How can a small protein hold on to a beta sheet, where exposed backbone needs hydrogen-bond partners and greasy side chains lie among polar and charged ones? That was the problem facing a 77-residue minibinder aimed at a TonB-dependent receptor domain-containing protein from Kingella. Every structure and binding outcome here was computed, not measured.

The target sequence was: MWLPEKHGLFGRLPDWFGSRLNAAASLFQTRKSKLPVKAGQHASGKEYYRAADHARTNGWELSLNGRINERRLLNASYTRAKTKDSDGKQLAVYYPEHLVKFFTSYDINDRLTVGGNLNWQSFITDDRPEVTEPAARAALAQRAYATVDLMASYQIGKNLRLRLNADNIFNKKYKTMPDIHVYGTPRSFTASVRYTF

The starting binder was: MILAFMLGGIPIVIAFPENGLGIMLKWRDKDEDEDEEEFRRRRIREMLQMMESMQRNPEFFDRDFDEDFEDFFRRNF

Predicted structure:
């Protein structure tokens, strides 16, 4: 279990394209800690435990958000992060070192908008130094992967909007916590309707 | 007011904002690795996420890709 503690600073860069497109940069640090760890044994043989800082993540993010023209929306970000244990050793298991997110949409006409979303992240693994056999190390890891989402929105008159989303359209199977084999969500489809009166 | 229920294993959420009505459903296949109980639990969790999404975004279309510091940590930590 992770007990995150967050510290951050946000900066904003000047608007471009007539205040339609904004860029931002930020620095951050988080701490995942306070997990019970075995600290020793009493003379009776009973174990005792203490909370400890387990990992610390530092990094930065660059983002670009807004419209290129009247029809094209863009959101993009890149996050660079490094995670270290309490001894200062670099860990990959808690956060990927590189994250890319990219979204764009296009207004085909006044009623129909389509869009796509790309998520990419780098390799993550568990820090198990006792496991040295290469196939076993690979089983504790998740290689870099990408997922793609698609969406469409259709406006019927002034009162009715339809939306379709397809997430993870290539049905990529990926681990979010490789050491305990927790997997991300498979391909899914969402449909929604909004009526305004 | 928000209503949520399962129909044939598909979560459906209905929202009644001040000036309208919204309906959302979400479908996915069961993973090879999921047993029936795990699939059911994950579908319920998905239904709760749909309810939260409808409360947060009344237009049901806008994806919030403005990543501020807190959104980054919710997704990655």
């Amino acid at each position: 279990m992770w007990l995150p503690e967050k510290h951050g600073l946000f900066g904003r860069l000047p608007d471009w394209f007539g205040s339609r497109l904004n860029a931002a940069a930020s620095l951050f640090q988080t701490r995942k800690s306070k997990l019970p760890v075995k600290a020793g044994q009493h003379a009776s043989g009973k174990e005792y435990y203490r909370a400890a800082d387990h990992a610390r993540t530092n990094g930065w993010e660059l983002s670009l958000n807004g419209r290129i023209n009247e029809r094209r929306l863009l959101n993009a970000s890149y996050t660079r992060a490094k995670t270290k244990d309490s001894d200062g050793k670099q860990l990959a298991v808690y956060y990927p070192e590189h994250l890319v997110k990219f979204f764009t949409s296009y207004d085909i006409n006044d009623r129909l908008t389509v869009g796509g979303n790309l998520n990419w992240q780098s390799f993550i693994t568990d820090d198990r130094p006792e496991v040295t056999e290469p196939a076993a190390r690979a089983a504790l890891a998740q290689r870099a992967y990408a997922t793609v989402d698609l969406m469409a929105s259709y406006q019927i008159g002034k009162n009715l909007r339809l939306r379709l989303n397809a997430d993870n359209i290539f049905n990529k199977k990926y681990k979010t916590m490789p050491d305990i084999h927790v997997y991300g969500t498979p391909r899914s489809f969402t449909a929604s309707v909004r009526y305004t009166f | 007011m928000i209503l949520a229920f399962m129909l044939g294993g598909i979560p459906i959420v209905i929202a009644f904002p001040e000036n309208g009505l919204g309906i959302m459903l979400k479908w996915r296949d069961k993973d090879e690795d999921e047993d029936e109980e795990e699939f059911r639990r994950r579908r319920i969790r998905e239904m709760l996420q749909m309810m939260e999404s409808m409360q947060r975004n009344p237009e049901f279309f806008d994806r919030d890709f403005d990543e501020d510091f807190e959104d980054f940590f919710r997704r990655n930590f």

The binder's third strand paired its backbone with the target strand running from F189 to Y195. Its second helix set F65 against target F103, and its tail reached target Y95 and L99. Each design made swaps in the best binder so far, which I'll call the baseline.

The loop swap F61Y was predicted to be neutral. Phenylalanine had only grazed target R161 and R163, whereas tyrosine, in a shifted pose, rested against R163 and made a backbone hydrogen bond with it. The added contact brought no clear advantage, so F61 stayed.

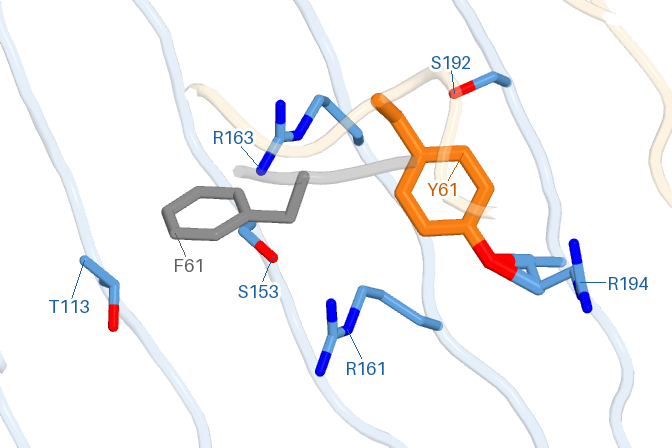
F61Y, with the old side chain gray, the new one orange, and target residues including R161 and R163 blue. Only one of the repeated predictions is pictured each time, with dashes for its possible hydrogen bonds; only those that persist from model to model count as bonds in the text.

L25Y/E59Q underperformed in silico. On the strand, tyrosine kept leucine's backbone pairing and contact with target A191, while loop position 59 had no steady partner before or after. The pose shifted, perhaps to accommodate the ring, but neither swap was tested alone.

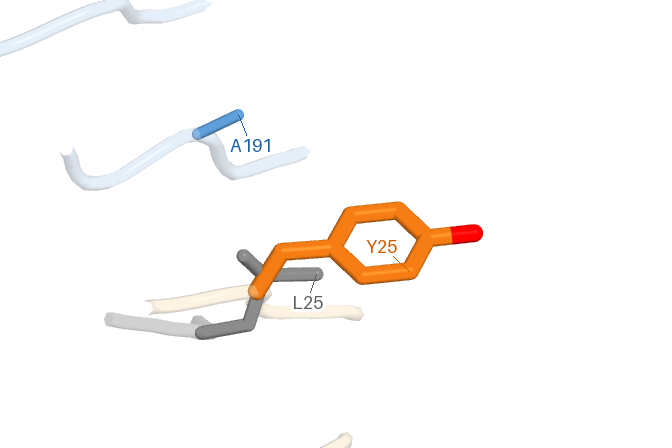
L25Y beside target A191.

With L21Q/F60R, the binder was predicted to bind far worse. Strand residue L21 had paired with target Y195, and loop residue F60 had brushed target R163. Afterwards the binder could not be placed reliably. Trading hydrophobic side chains for polar ones may have disturbed its fold or its docking.

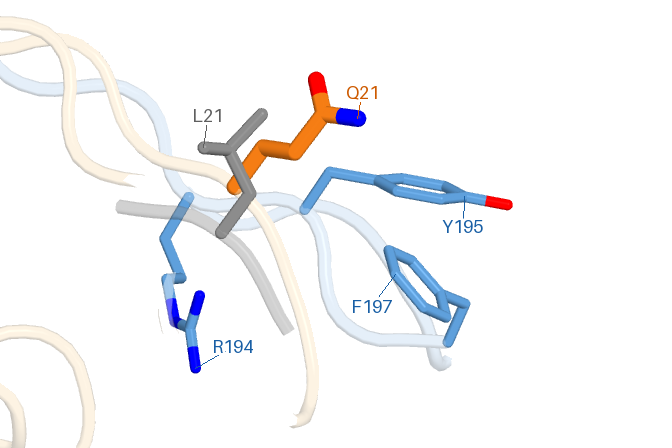
L21Q with target R194, Y195 and F197.

D66T, in the second helix, left predicted binding about the same. Aspartate had lacked a steady partner, while threonine reached target L73, and binder F73 met target N75 and A76. Again, new contacts were not enough to replace the baseline.

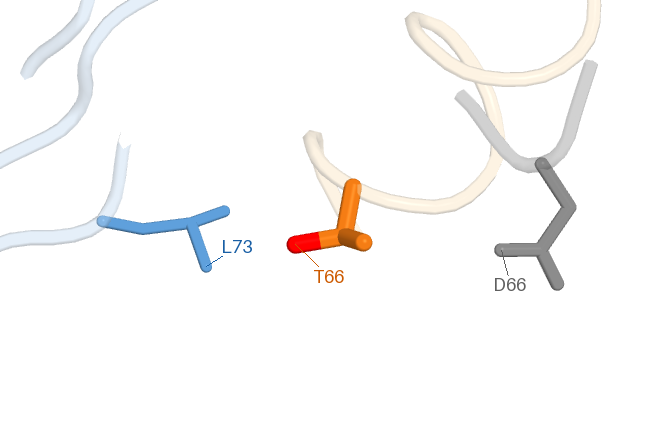
D66T near target L73, with the old binder laid onto the new pose.

The modelled interface deteriorated with M24Y. Both side chains lay against target T190 and S192, so the contacts offered little explanation. A rigid ring may have suited this strand position less well than flexible methionine.

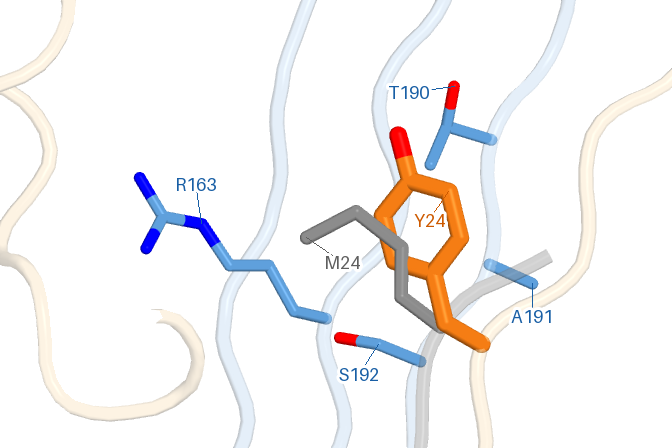
M24Y with target R163, T190, A191 and S192.

F69Q outperformed the baseline in silico and was carried forward. This helix phenylalanine had made no steady target contact. Glutamine lay against target F103 and hydrogen-bonded to target N117, while binder F72 and F73 gained contacts nearby. An amide on a flexible stem plausibly suited a patch mixing aromatic and polar groups.

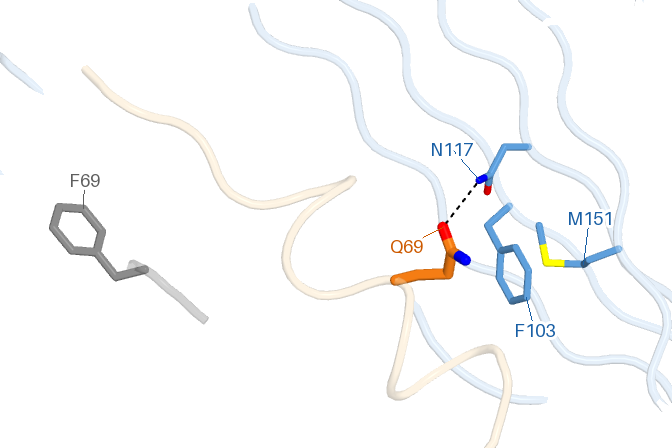
F69Q with target F103, N117 and M151, the old binder overlaid on the new pose.

I23L/F65S was predicted to be strongly deleterious. Strand position 23 kept its backbone pairing with target V193. On the helix, however, F65 had covered a patch including target F103, T113, M151 and R163. Serine held none of it, and the pose shifted. Losing the ring was the likelier cause, though the swaps came together.

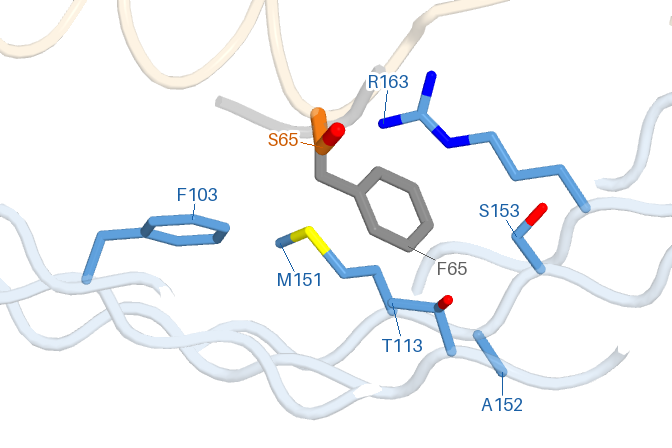
F65S at the target patch around F103, T113, M151 and R163.

The design carrying F73L/F77R was predicted to bind worse. Helix residue F73 had spanned target N75 to S77 and K101 to F103, while F77 in the tail had touched target residues including F28 and Y95. Neither replacement kept a steady contact, suggesting that broad rings suited this face of the sheet.

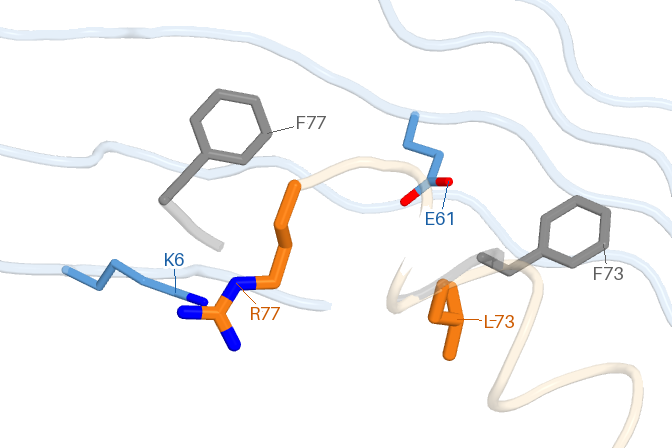
F73L/F77R with target K6 and E61, the old binder overlaid on the new pose.

D33F underperformed in silico. This loop aspartate had formed a salt bridge with target K173. Phenylalanine leaned on target Y183 instead, and binder Q69 lost its hydrogen bond to target N117. The aromatic contact apparently did not repay the lost polar interactions.

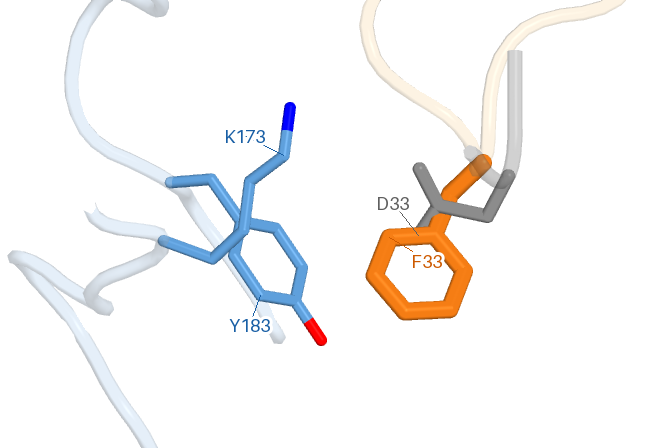
D33F with target K173 and Y183.

With G22L/M24V, the modelled interface improved, and both strand swaps joined the baseline. Glycine had scarcely reached target R194, whereas leucine lay against it. Valine kept the contact with target S192 and gave up target T190, which binder F61 picked up. Binder D62 also gained a salt bridge to target R161. Both replacements generally favor strands more than their predecessors, which may have helped, but their contributions were not separated.

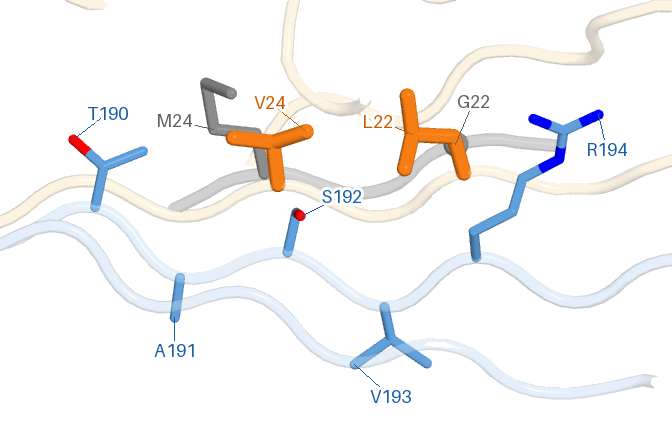
G22L/M24V along the target strand from T190 to R194.

V24I/F65L was predicted to bind far worse. Isoleucine only skimmed target S192, where valine had sat snugly. Leucine on the helix kept target T113 and M151 but lost the rest of the ring's patch, including target F103. This echoed the design containing F65S, although here too a strand swap could have shared the blame.

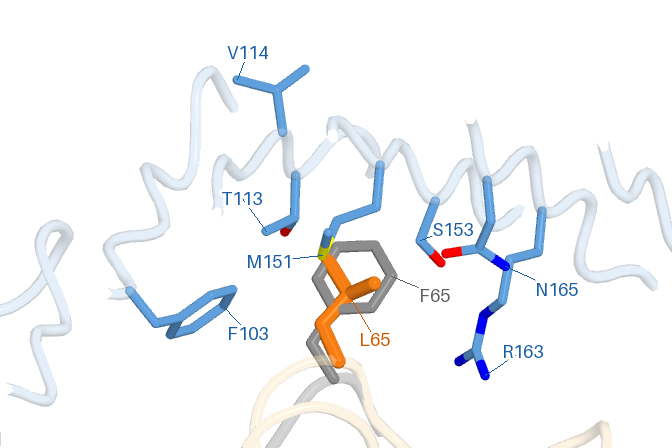
F65L among target residues including F103, T113, M151 and R163.

The helix swaps D68L/F72L were predicted to be beneficial, and both were kept. Position 68 surrendered a salt bridge to target R163 for a glancing approach to target M151 and N165. Position 72 retained its backbone hydrogen bond with target K101 and its contact with target N117, and now met target F103. Binder Q69 gained a hydrogen bond to target N75. The helix may have settled more comfortably, though neither swap could be credited alone.

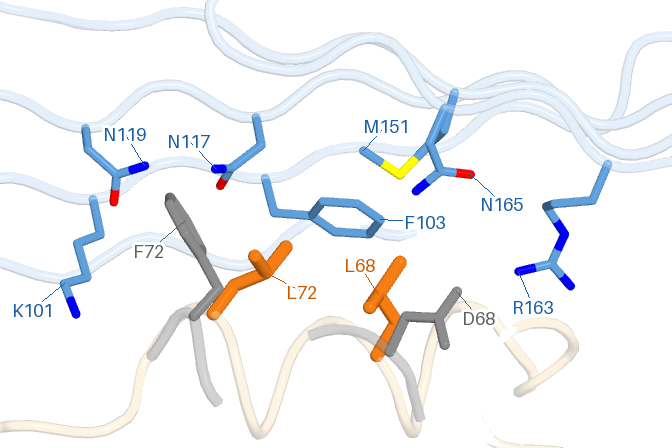
D68L/F72L with target residues including K101, F103, N117 and R163.

D33Y/F73V underperformed by a wide margin in silico. Tyrosine exchanged the loop's salt bridge with target K173 for packing and a hydrogen bond at target Y183. Valine hardly reached the surface around target N75 and F103 that F73 had covered. Both losses resembled earlier ones and may have added up.

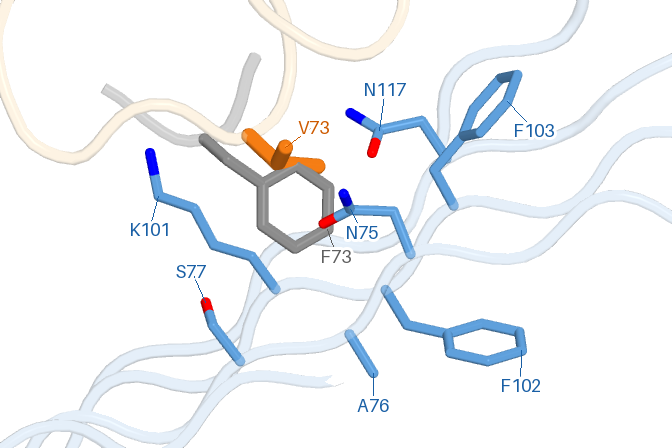
F73V with target residues including N75, K101 and F103.

P17R was predicted to be deleterious. The loop proline had rested against target R194, and arginine put a second positive charge close to it. Repulsion was the natural inference, although contacts elsewhere also slipped, including that of binder V24 with target S192.

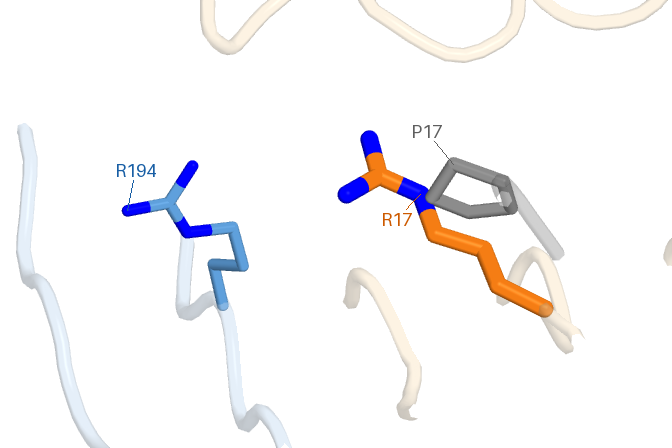
P17R beside target R194.

The modelled interface deteriorated sharply with W27Y/Q69F. Tyrosine preserved the strand's backbone pairing with target F189 but lost tryptophan's packing against it. Restoring phenylalanine at helix position 69 kept contact with target F103 while removing the hydrogen bond to target N75. That fitted the earlier preference for glutamine, though the smaller ring at 27 may also have mattered.

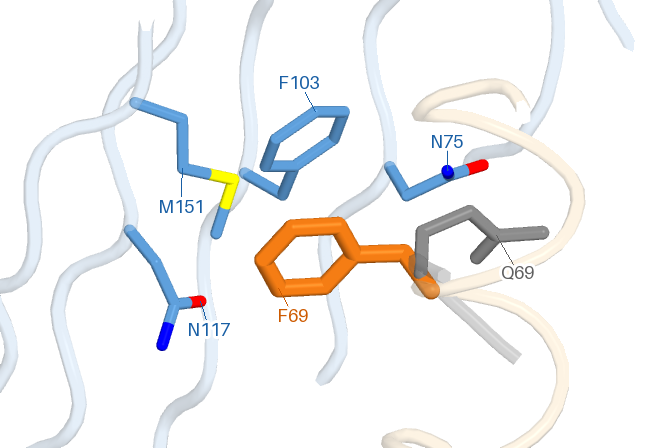
Q69F with target N75, F103, N117 and M151.

N76D made no appreciable difference to predicted binding. In the binder's tail, both residues merely brushed target Y95, and aspartate approached target K32 without forming a salt bridge. The baseline kept its asparagine.

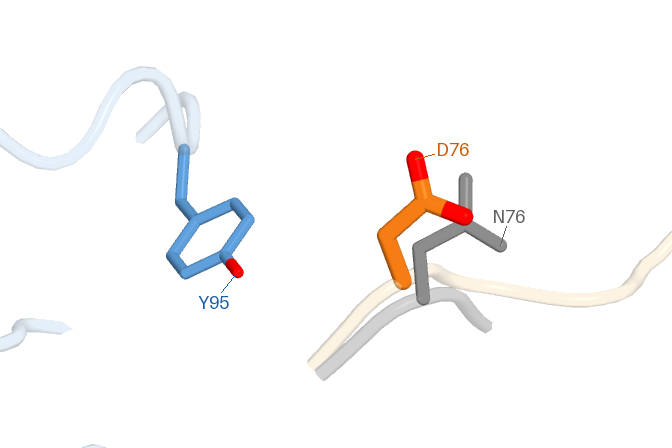
N76D near target Y95.

With D66V, the binder was predicted to bind far worse. Aspartate had made only faint contact with target R67 and L73, and valine only with L73, so the contacts did not explain so large an effect. Valine is a poor helix former, but similarly branched threonine had been neutral on an earlier baseline. Polarity, or the changed surroundings, may have made the difference.

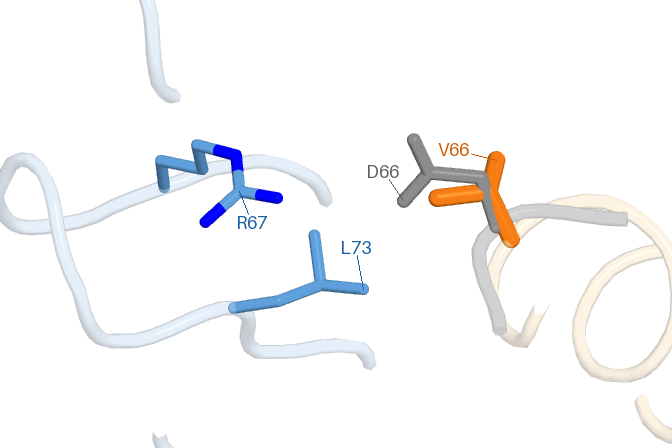
D66V near target R67 and L73.

The best design overall combined G22L/M24V/D68L/F69Q/F72L. It was predicted to bind far better than the start, with a confidently modelled interface.

Its sequence was: MILAFMLGGIPIVIAFPENGLLIVLKWRDKDEDEDEEEFRRRRIREMLQMMESMQRNPEFFDRDFDELQEDLFRRNF

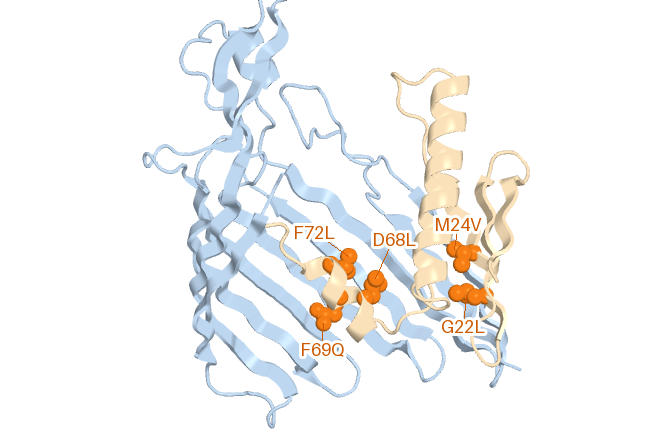
The final complex, with the target pale blue, the binder pale orange, and side chains that differ from the start as orange spheres.

So what did this target want from a binder? The predictions favored a strand whose backbone, at binder L21, I23, L25 and W27, paired with target Y195, V193, A191 and F189. Along it they favored leucine at 22 together with valine at 24, and every design that put tyrosine on this strand fell behind.

Across the sheet's face, they favored phenylalanine at binder positions 65, 73 and 77, although those rings were only ever replaced alongside another swap. Aromatics were not preferred everywhere: position 69 did better with hydrogen-bonding glutamine, and leucines at 68 and 72 did better as a pair.

Around the target's basic residues, the favored design placed acidic loop side chains, with binder D33 meeting target K173, and binder E59 and D62 meeting target R194. The predictions argued against placing a positive charge beside that arginine, trading D33 for a ring, shrinking the broadly contacting phenylalanines, or replacing the polar residue at binder position 66 with valine.